# Substitutions in a minibinder against protein-glutamate methylesterase

## The starting design

The starting design was a 66-residue minibinder that laid two helices against a bacterial protein-glutamate methylesterase, at a site built largely from loops. Every structure here came from a model, and the effects on binding were predicted from those structures rather than measured.

Target sequence: MSEADPRAVVIGASAGAVQALSEILPRLPADYPLPVLIVVHVPDSPSGLVTLFASKSAVAVREPEDKEPIVPATVYVAPPGYHLLVEPDRSIALSTDEPVLFSRPSIDVLFESAAESYGRGLVAVILTGANEDGARGAAAVHAAGGTVLVEDPAHAYAATMPSAALLRCPDAIVLSLDGIVDHLLNLGTS

Starting binder sequence: MKLTPKNQTILNQVIDKYLAMEEFSELIETDGEFAEIYKNLFKNTLKLHKRFAKLFIEDVEETLKQ

Predicted complex (target, then binder):
Amino acid sequence: MSEADPRAVVIGASAGAVQALSEILPRLPADYPLPVLIVVHVPDSPSGLVTLFASKSAVAVREPEDKEPIVPATVYVAPPGYHLLVEPDRSIALSTDEPVLFSRPSIDVLFESAAESYGRGLVAVILTGANEDGARGAAAVHAAGGTVLVEDPAHAYAATMPSAALLRCPDAIVLSLDGIVDHLLNLGTS
Amino acid sequence: MKLTPKNQTILNQVIDKYLAMEEFSELIETDGEFAEIYKNLFKNTLKLHKRFAKLFIEDVEETLKQ
Repeated sequence: MSEADPRAVVIGASAGAVQALSEILPRLPADYPLPVLIVVHVPDSPSGLVTLFASKSAVAVREPEDKEPIVPATVYVAPPGYHLLVEPDRSIALSTDEPVLFSRPSIDVLFESAAESYGRGLVAVILTGANEDGARGAAAVHAAGGTVLVEDPAHAYAATMPSAALLRCPDAIVLSLDGIVDHLLNLGTS
Repeated sequence: MKLTPKNQTILNQVIDKYLAMEEFSELIETDGEFAEIYKNLFKNTLKLHKRFAKLFIEDVEETLKQ
């Protein structure tokens, strides 16, 4: 991967997401050198989850505004009721387009748009969830040359989401939550 | 009778929301402000569950016409 290539992390989760993200986000340093963008299907409320993660984390955690530039050392959590997209110029787009797989935000929408923008510089993480959102997105990330990490379905709170991603992207790297943290921290040292 | 792919997708979303409600029960005990989040989750779960039931019943009725 060239030093000039833009890099980012995208994360998708649903049922079990609070527990899983509480193991990951607090372990990122305040100056984590990549931006992180997150879709969580649950909850549909705008305020409590972001406040929880921000209070536990050294890295900045917040909901983005439409059209803002994507910068490192920031975790962007999709606001309820909007799709979170990455534009080609690596700015945020928030959209009220139709739900995908009955969901808005959609993990597929984030992952597919991010893959188009970041290409081989993208690391995508599929965590716990009881639905198949993210499986198409994981395949798109892999096809663009990015890396796909999947929480081990045997230990996930809900196995459907990681299992569906692995079925659709068999080359995905299956890791524990600790293994995912280690991988993300190693990205930060290059 | 096997669910259609569309009905399986919406059922998975319903199951996912009920599992999320169990996860959030612990958060309410630590911070009562999560009670509003839980109420909204429950309302949306019931709405989606009713939508699933309606779609499933429509599929059953259509099958019986054949």

The binder's first helix made most of the contacts. Its K6, T9 and I10 gathered around target F102, while its T9 and N12 formed hydrogen bonds with target E132 and its Q13 with the backbone of target L101. Midway along, binder D16 bonded to target S14 and N131 and to the backbone of target A15 and A130. Farther on, binder E23 bonded to the backbone of target G16, V18 and Q19, flanked by the binder's nonpolar A20, F24 and L27.

In the connecting loop, binder F34 rested against target L52. The second helix added contacts through I37, N44 and R51.

## I10L, E23L and L41K

The first variant altered both helices. Binder I10 had lain against target F102, E23 had bonded to the target backbone at G16, V18 and Q19, and L41 had grazed target V42. What this variant did to predicted binding, relative to the starting design, was reduce it sharply.

The model could not place the variant reliably, so its new contacts were unknown. Leucine cannot accept hydrogen bonds through its side chain as glutamate does, making E23L a plausible cause, although the other substitutions may have contributed. None was kept.

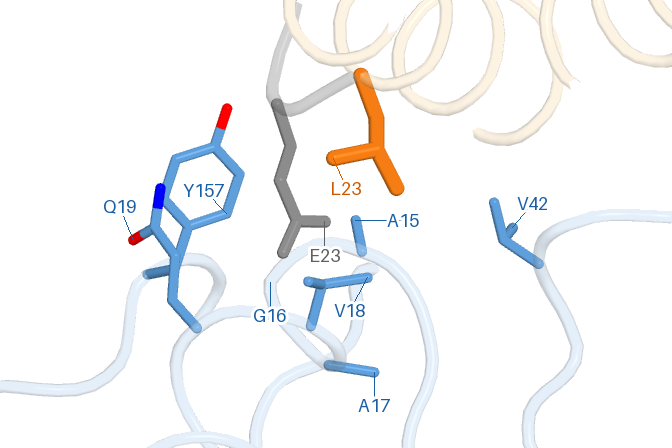
E23L laid onto the earlier pose near target G16, V18 and Q19, with the old side chain gray, the new one orange and target residues blue. Only one of the repeated predictions is pictured each time, with dashes for its possible hydrogen bonds; a bond that most other predictions lack is treated as absent in the text.

## L19A, F24E and E26S

Binder L19 had bonded through its backbone to target Y157, F24 had covered target V18 and V42, and E26 had just reached target Q19. Bearing L19A, F24E and E26S, the binder was predicted to bind far less strongly, and the starting design remained the best design so far.

No dependable bound structure emerged. F24E would put a charge against two valines, where nothing obvious repays the cost of shedding water, but its share of the loss could not be separated.

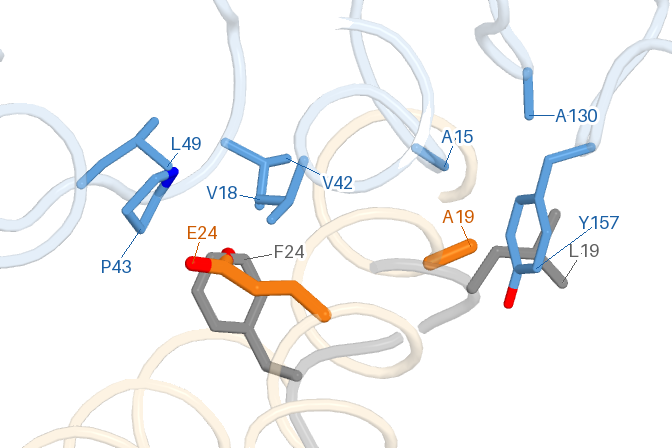
F24E and L19A laid onto the earlier pose, near target V18, V42 and Y157.

## K2E, T30S and G32P

These substitutions fell at the end of the binder's first helix (T30) and in loops (K2 and G32), none in lasting contact with the target. The computed outcome was a probable wash, and the starting design was retained.

The new residues also stayed clear of the target, which probably explains why even a charge reversal and a rigid proline were tolerated.

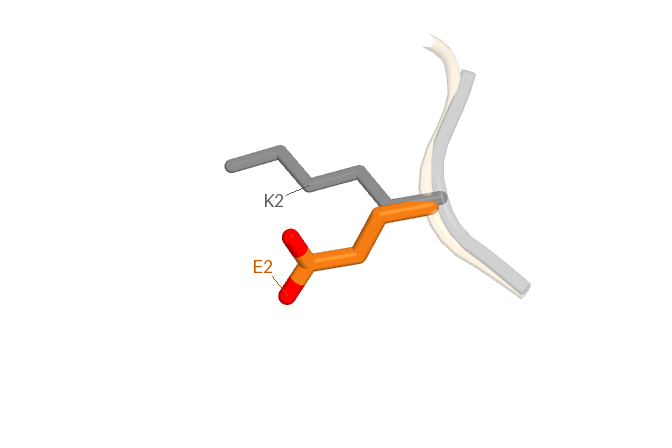
The binder's K2E substitution, with no target residue near enough to be drawn.

## D16P, F24R and N44F

Binder D16 had bonded to target S14, A15, A130 and N131, F24 had covered target V18 and V42, and N44 had bonded to target D44. The effect of D16P, F24R and N44F on modelled binding was a large reduction, and the variant was set aside.

Its position on the target was uncertain, and each substitution offered a possible reason. Proline disrupts the middle of a helix, arginine brings charge to a nonpolar patch, and phenylalanine lacks asparagine's hydrogen-bonding amide.

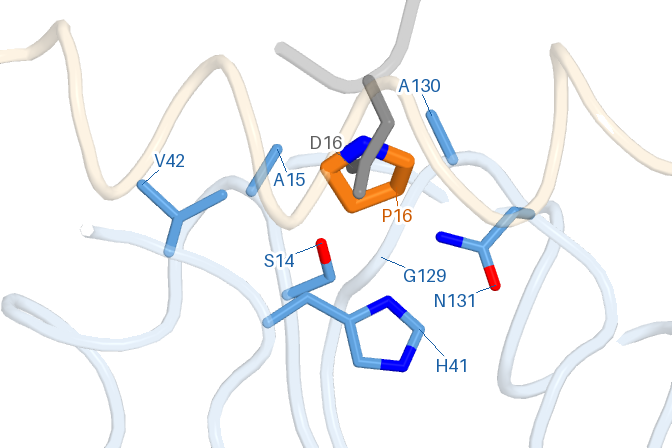
D16P laid onto the earlier pose, among target S14, A15, A130 and N131.

## R51L

Binder R51, on the second helix, had leaned against target F102. With R51L, the binder was expected to bind with about the same strength, so arginine stayed.

The shorter leucine only brushed the target's ring, suggesting that close contact from this position contributed little.

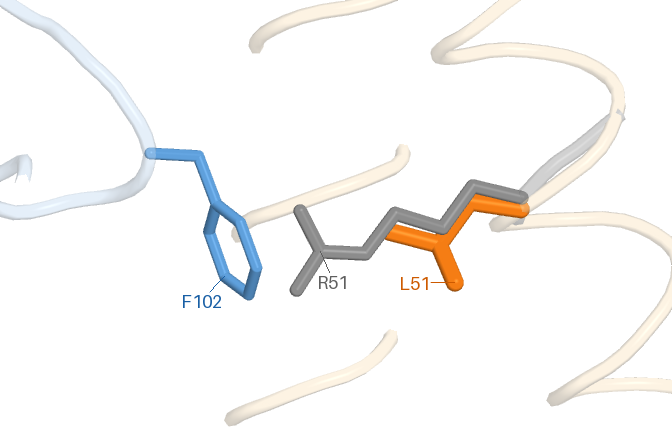
The binder's R51L substitution beside target F102.

## T9Q

Binder T9 had touched target L101 and F102 and formed a hydrogen bond with target E132. The prediction for T9Q was probably no real change, and it was not carried forward.

Glutamine kept only the contact with target L101. Threonine's other interactions thus appeared dispensable, perhaps because water can readily replace a hydrogen bond at the edge of an interface.

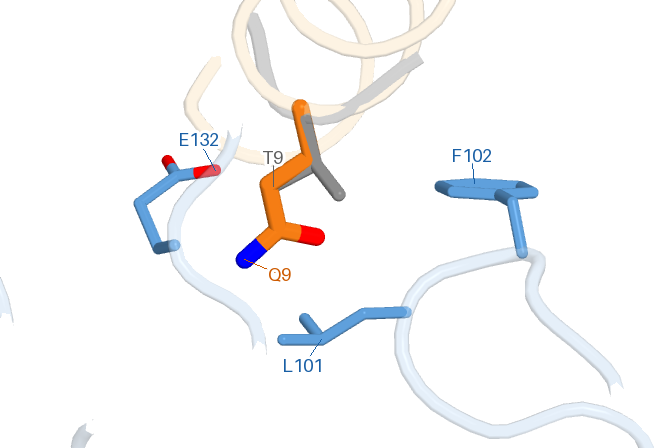
The binder's T9Q substitution with target L101, F102 and E132.

## I10K, D16N and F34R

Binder I10 and F34 had made nonpolar contacts with target F102 and L52, respectively, while D16 had bonded to the target loops carrying S14 and A130. What I10K, D16N and F34R did to predicted binding was weaken it greatly. The starting design again stood.

The model found no convincing placement. Two hydrophobic side chains had become positively charged, and asparagine had swapped one of aspartate's accepting oxygens for a donor group. Any of these changes could have mattered.

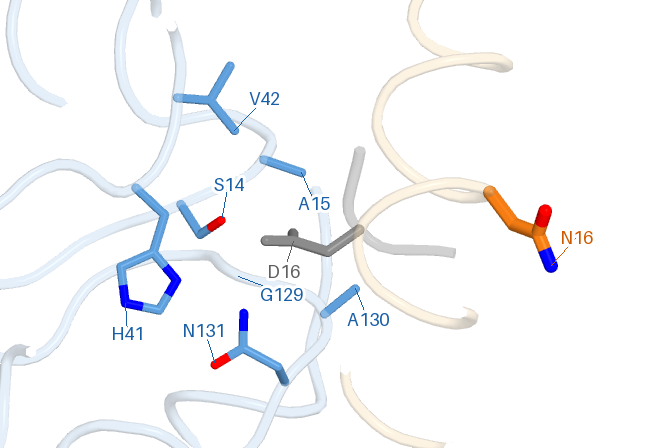
D16N laid onto the earlier pose, near target S14, A15, A130 and N131.

## K17E

Binder K17, on the first helix, had made only glancing contact with target H41. Bearing K17E, the binder was predicted to bind less strongly, and lysine was retained.

Glutamate found no steady partner. Elsewhere, binder E23 no longer pressed against target V18, while binder F34, I37 and N40 gained contacts with target V18, L49 and P43, respectively. These shifts did not clearly explain the loss. One possibility is that the new negative charge was repelled by nearby target D44.

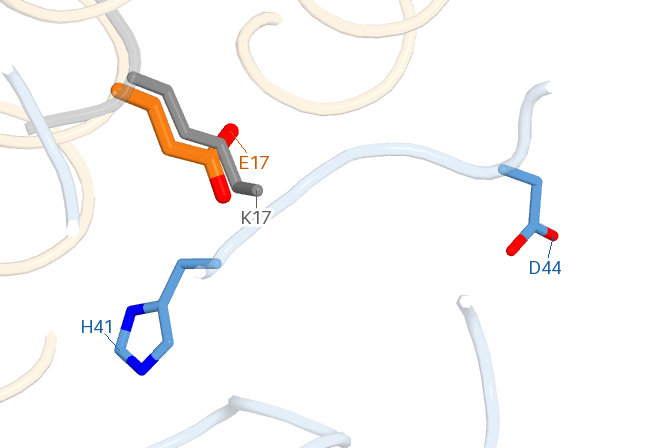
The binder's K17E substitution with target H41 and D44.

## E26D

Binder E26 had lain just within reach of target Q19. E26D, which shortened the side chain but preserved its charge, was computed to be a probable wash and was not adopted.

Aspartate made no lasting contact with the target, so the original light touch had probably been worth little.

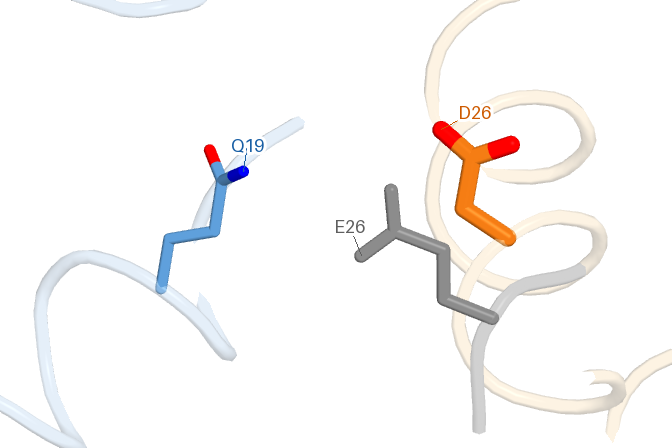
The binder's E26D substitution near target Q19.

## D16S, A20V and L27S

These substitutions ran along the binding face of the first helix. Binder D16 had made the central hydrogen bonds, A20 had fitted against target A15 and V42, and L27 had met target V18. Their joint effect on modelled binding was a steep decline, leaving the starting design in place.

No reliable complex was obtained. Serine may have been too short at position 16 or too polar at 27, and branched valine may have crowded the space that alanine occupied.

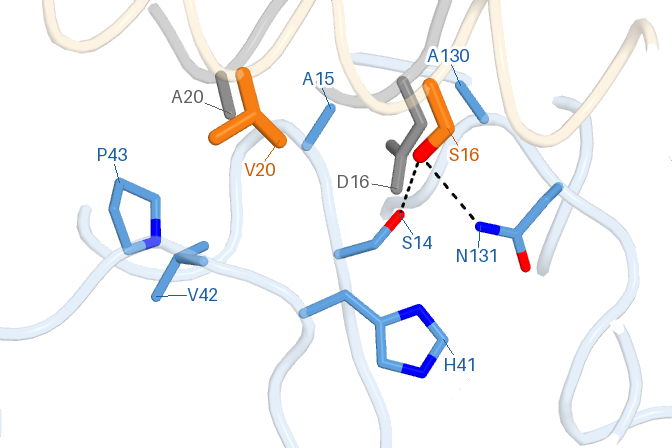
The binder's D16S and A20V substitutions near target S14, A15, V42 and A130.

## D16A, E22Q and N44R

Binder D16 had bonded to target S14, A15, A130 and N131, E22 had skimmed target Y157, and N44 had bonded to target D44. Carrying D16A, E22Q and N44R, the binder was predicted to bind far more strongly, and this variant became the best design so far.

Binder A16 kept only a nonpolar contact with target A130, and Q22 still skimmed target Y157. Binder R44 lay along target P43 and S45, bonding to both the side chain and backbone of the serine. Elsewhere, binder Q13 traded target N131 for contact with target F102 and a bond to target S103, and binder L27 reached target Q19. Binder T9 lost its bond to target E132, and F24 loosened from target V18.

Arginine's longer reach was a plausible source of the gain, but this variant alone could not assign the credit.

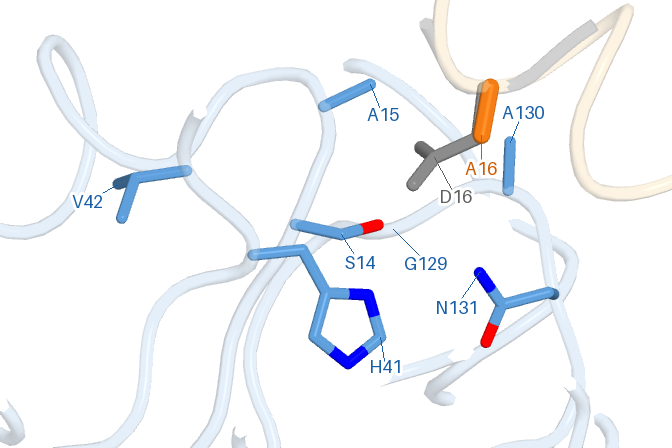
The binder's D16A substitution among target S14, A15, A130 and N131.

## Q13Y, A16I and F24I

In the best design so far, binder Q13 touched target F102 and bonded to target L101 and S103, A16 met target A130, and F24 grazed target V18. The prediction for Q13Y, A16I and F24I was a probable large impairment, and none was kept.

Binder Y13 bonded to target S103 but lost target L101 and F102, I16 touched target A130 and N131, and I24 had no steady contact. Binder N12 also let go of target N131 and E132, as did binder A20 of target A15. The bulkier residues may together have displaced the first helix.

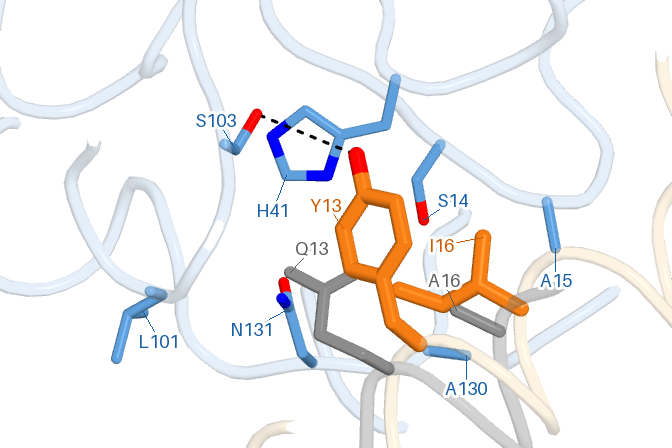
The binder's Q13Y and A16I substitutions near target L101, S103, A130 and N131.

## Q22E

Q22E restored the original glutamate where binder Q22 had lightly touched target Y157. What it did to predicted binding, relative to the best design so far, was essentially nothing, and Q22 stayed.

Glutamate touched the tyrosine just as lightly. This isolated reversal suggested that E22Q had contributed little to the earlier gain.

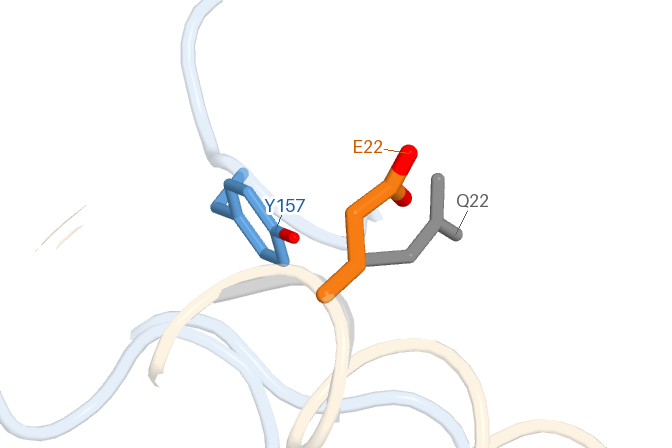
The binder's Q22E substitution beside target Y157.

## Q13W, N40S and R44N

Binder Q13 had engaged target L101, F102 and S103, N40 had lacked a steady partner, and R44 had held target P43 and S45. Bearing Q13W, N40S and R44N, the binder was expected to bind with roughly unchanged strength, and the variant was not adopted.

Binder W13 spread across target H41, F102, S103 and N131 and preserved the bond to the backbone of target L101. Binder N44 touched only target P43, S40 made no lasting contact, and binder T9 drew away from target L101. Tryptophan's broad contact may have offset the loss of arginine, although neither effect was isolated.

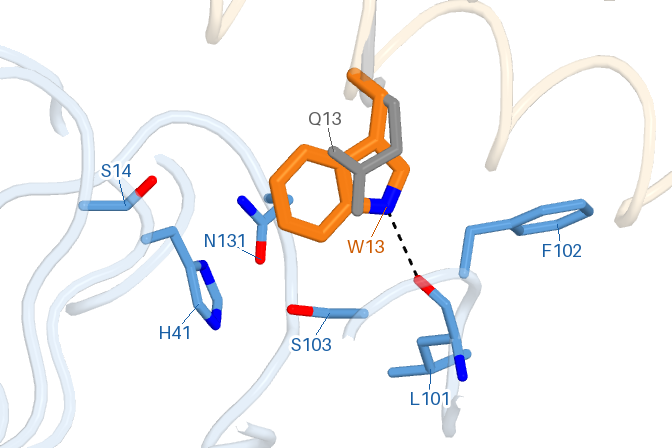
The binder's Q13W substitution with target H41, L101, F102, S103 and N131.

## A16D

Binder A16 had rested against target A130, and A16D returned it to aspartate while leaving Q22 and R44 in place. The computed outcome was a probable improvement, and the substitution was carried forward.

Aspartate kept that contact and recovered hydrogen bonds to target S14 and the backbone of target A15 and A130, which probably explained its advantage. The earlier gain therefore seemed to have come despite D16A.

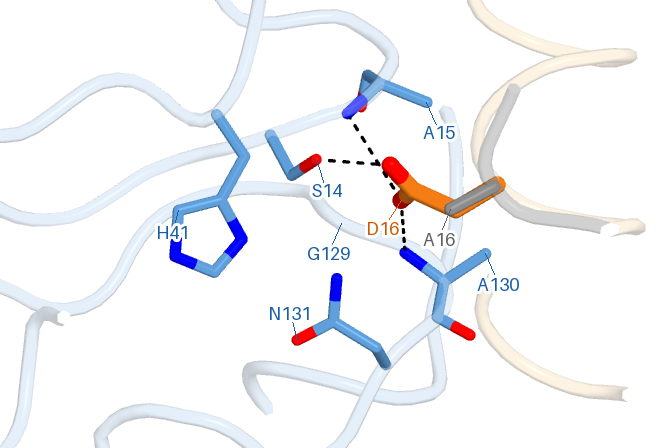
The binder's A16D substitution near target S14, A15 and A130.

## The final design: E22Q and N44R

The best design overall differed from the start only by E22Q and N44R, yet was predicted to bind far more strongly.

Final binder sequence: MKLTPKNQTILNQVIDKYLAMQEFSELIETDGEFAEIYKNLFKRTLKLHKRFAKLFIEDVEETLKQ

Since position 22 had appeared indifferent, N44R was the likeliest source of the gain. Its contacts did not fully explain why, because in the final model R44 touched target P43 without bonding to target S45.

That model was well defined and also drew in unchanged residues. Binder D31 formed a salt bridge with target K56, binder Y38 met target V18 and L52, binder L48 met target P43, and binder F52 and L55 lay against target F102.

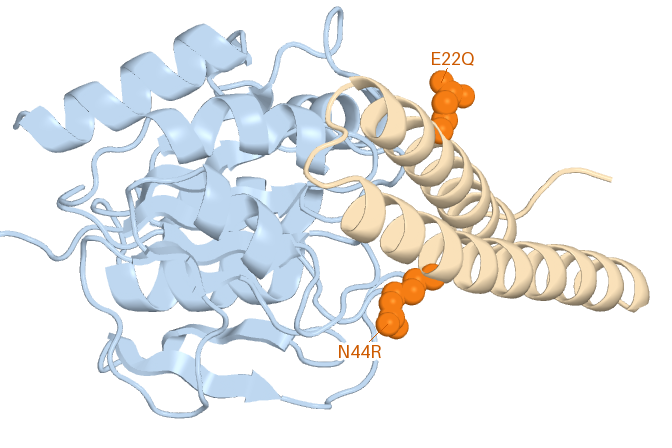
The final complex, with the target pale blue, the binder pale orange and the side chains that differ from the start shown as orange spheres.

## What this target wants from a binder

The predictions favored a first helix that supplied hydrogen bonds to the target's backbone. Aspartate at binder position 16 had the clearest support, although alanine was tolerated. The best design also kept E23 against target G16, V18 and Q19, and Q13 against target L101 and S103, where tryptophan was accommodated in one combination. On the second helix, the predictions pointed to arginine at position 44, beside target P43.

Around these residues, the favored designs retained a small alanine at binder position 20 and hydrophobic side chains at 10, 24, 27 and 34. Binder positions 2, 9, 22, 26, 30, 32 and 51 tolerated the substitutions tried.

The predictions disfavored glutamate in place of binder K17. They also disfavored variants that removed E23, put proline or isoleucine at 16, or made the hydrophobic contacts polar or charged, though these cautions rested on substitutions made in groups.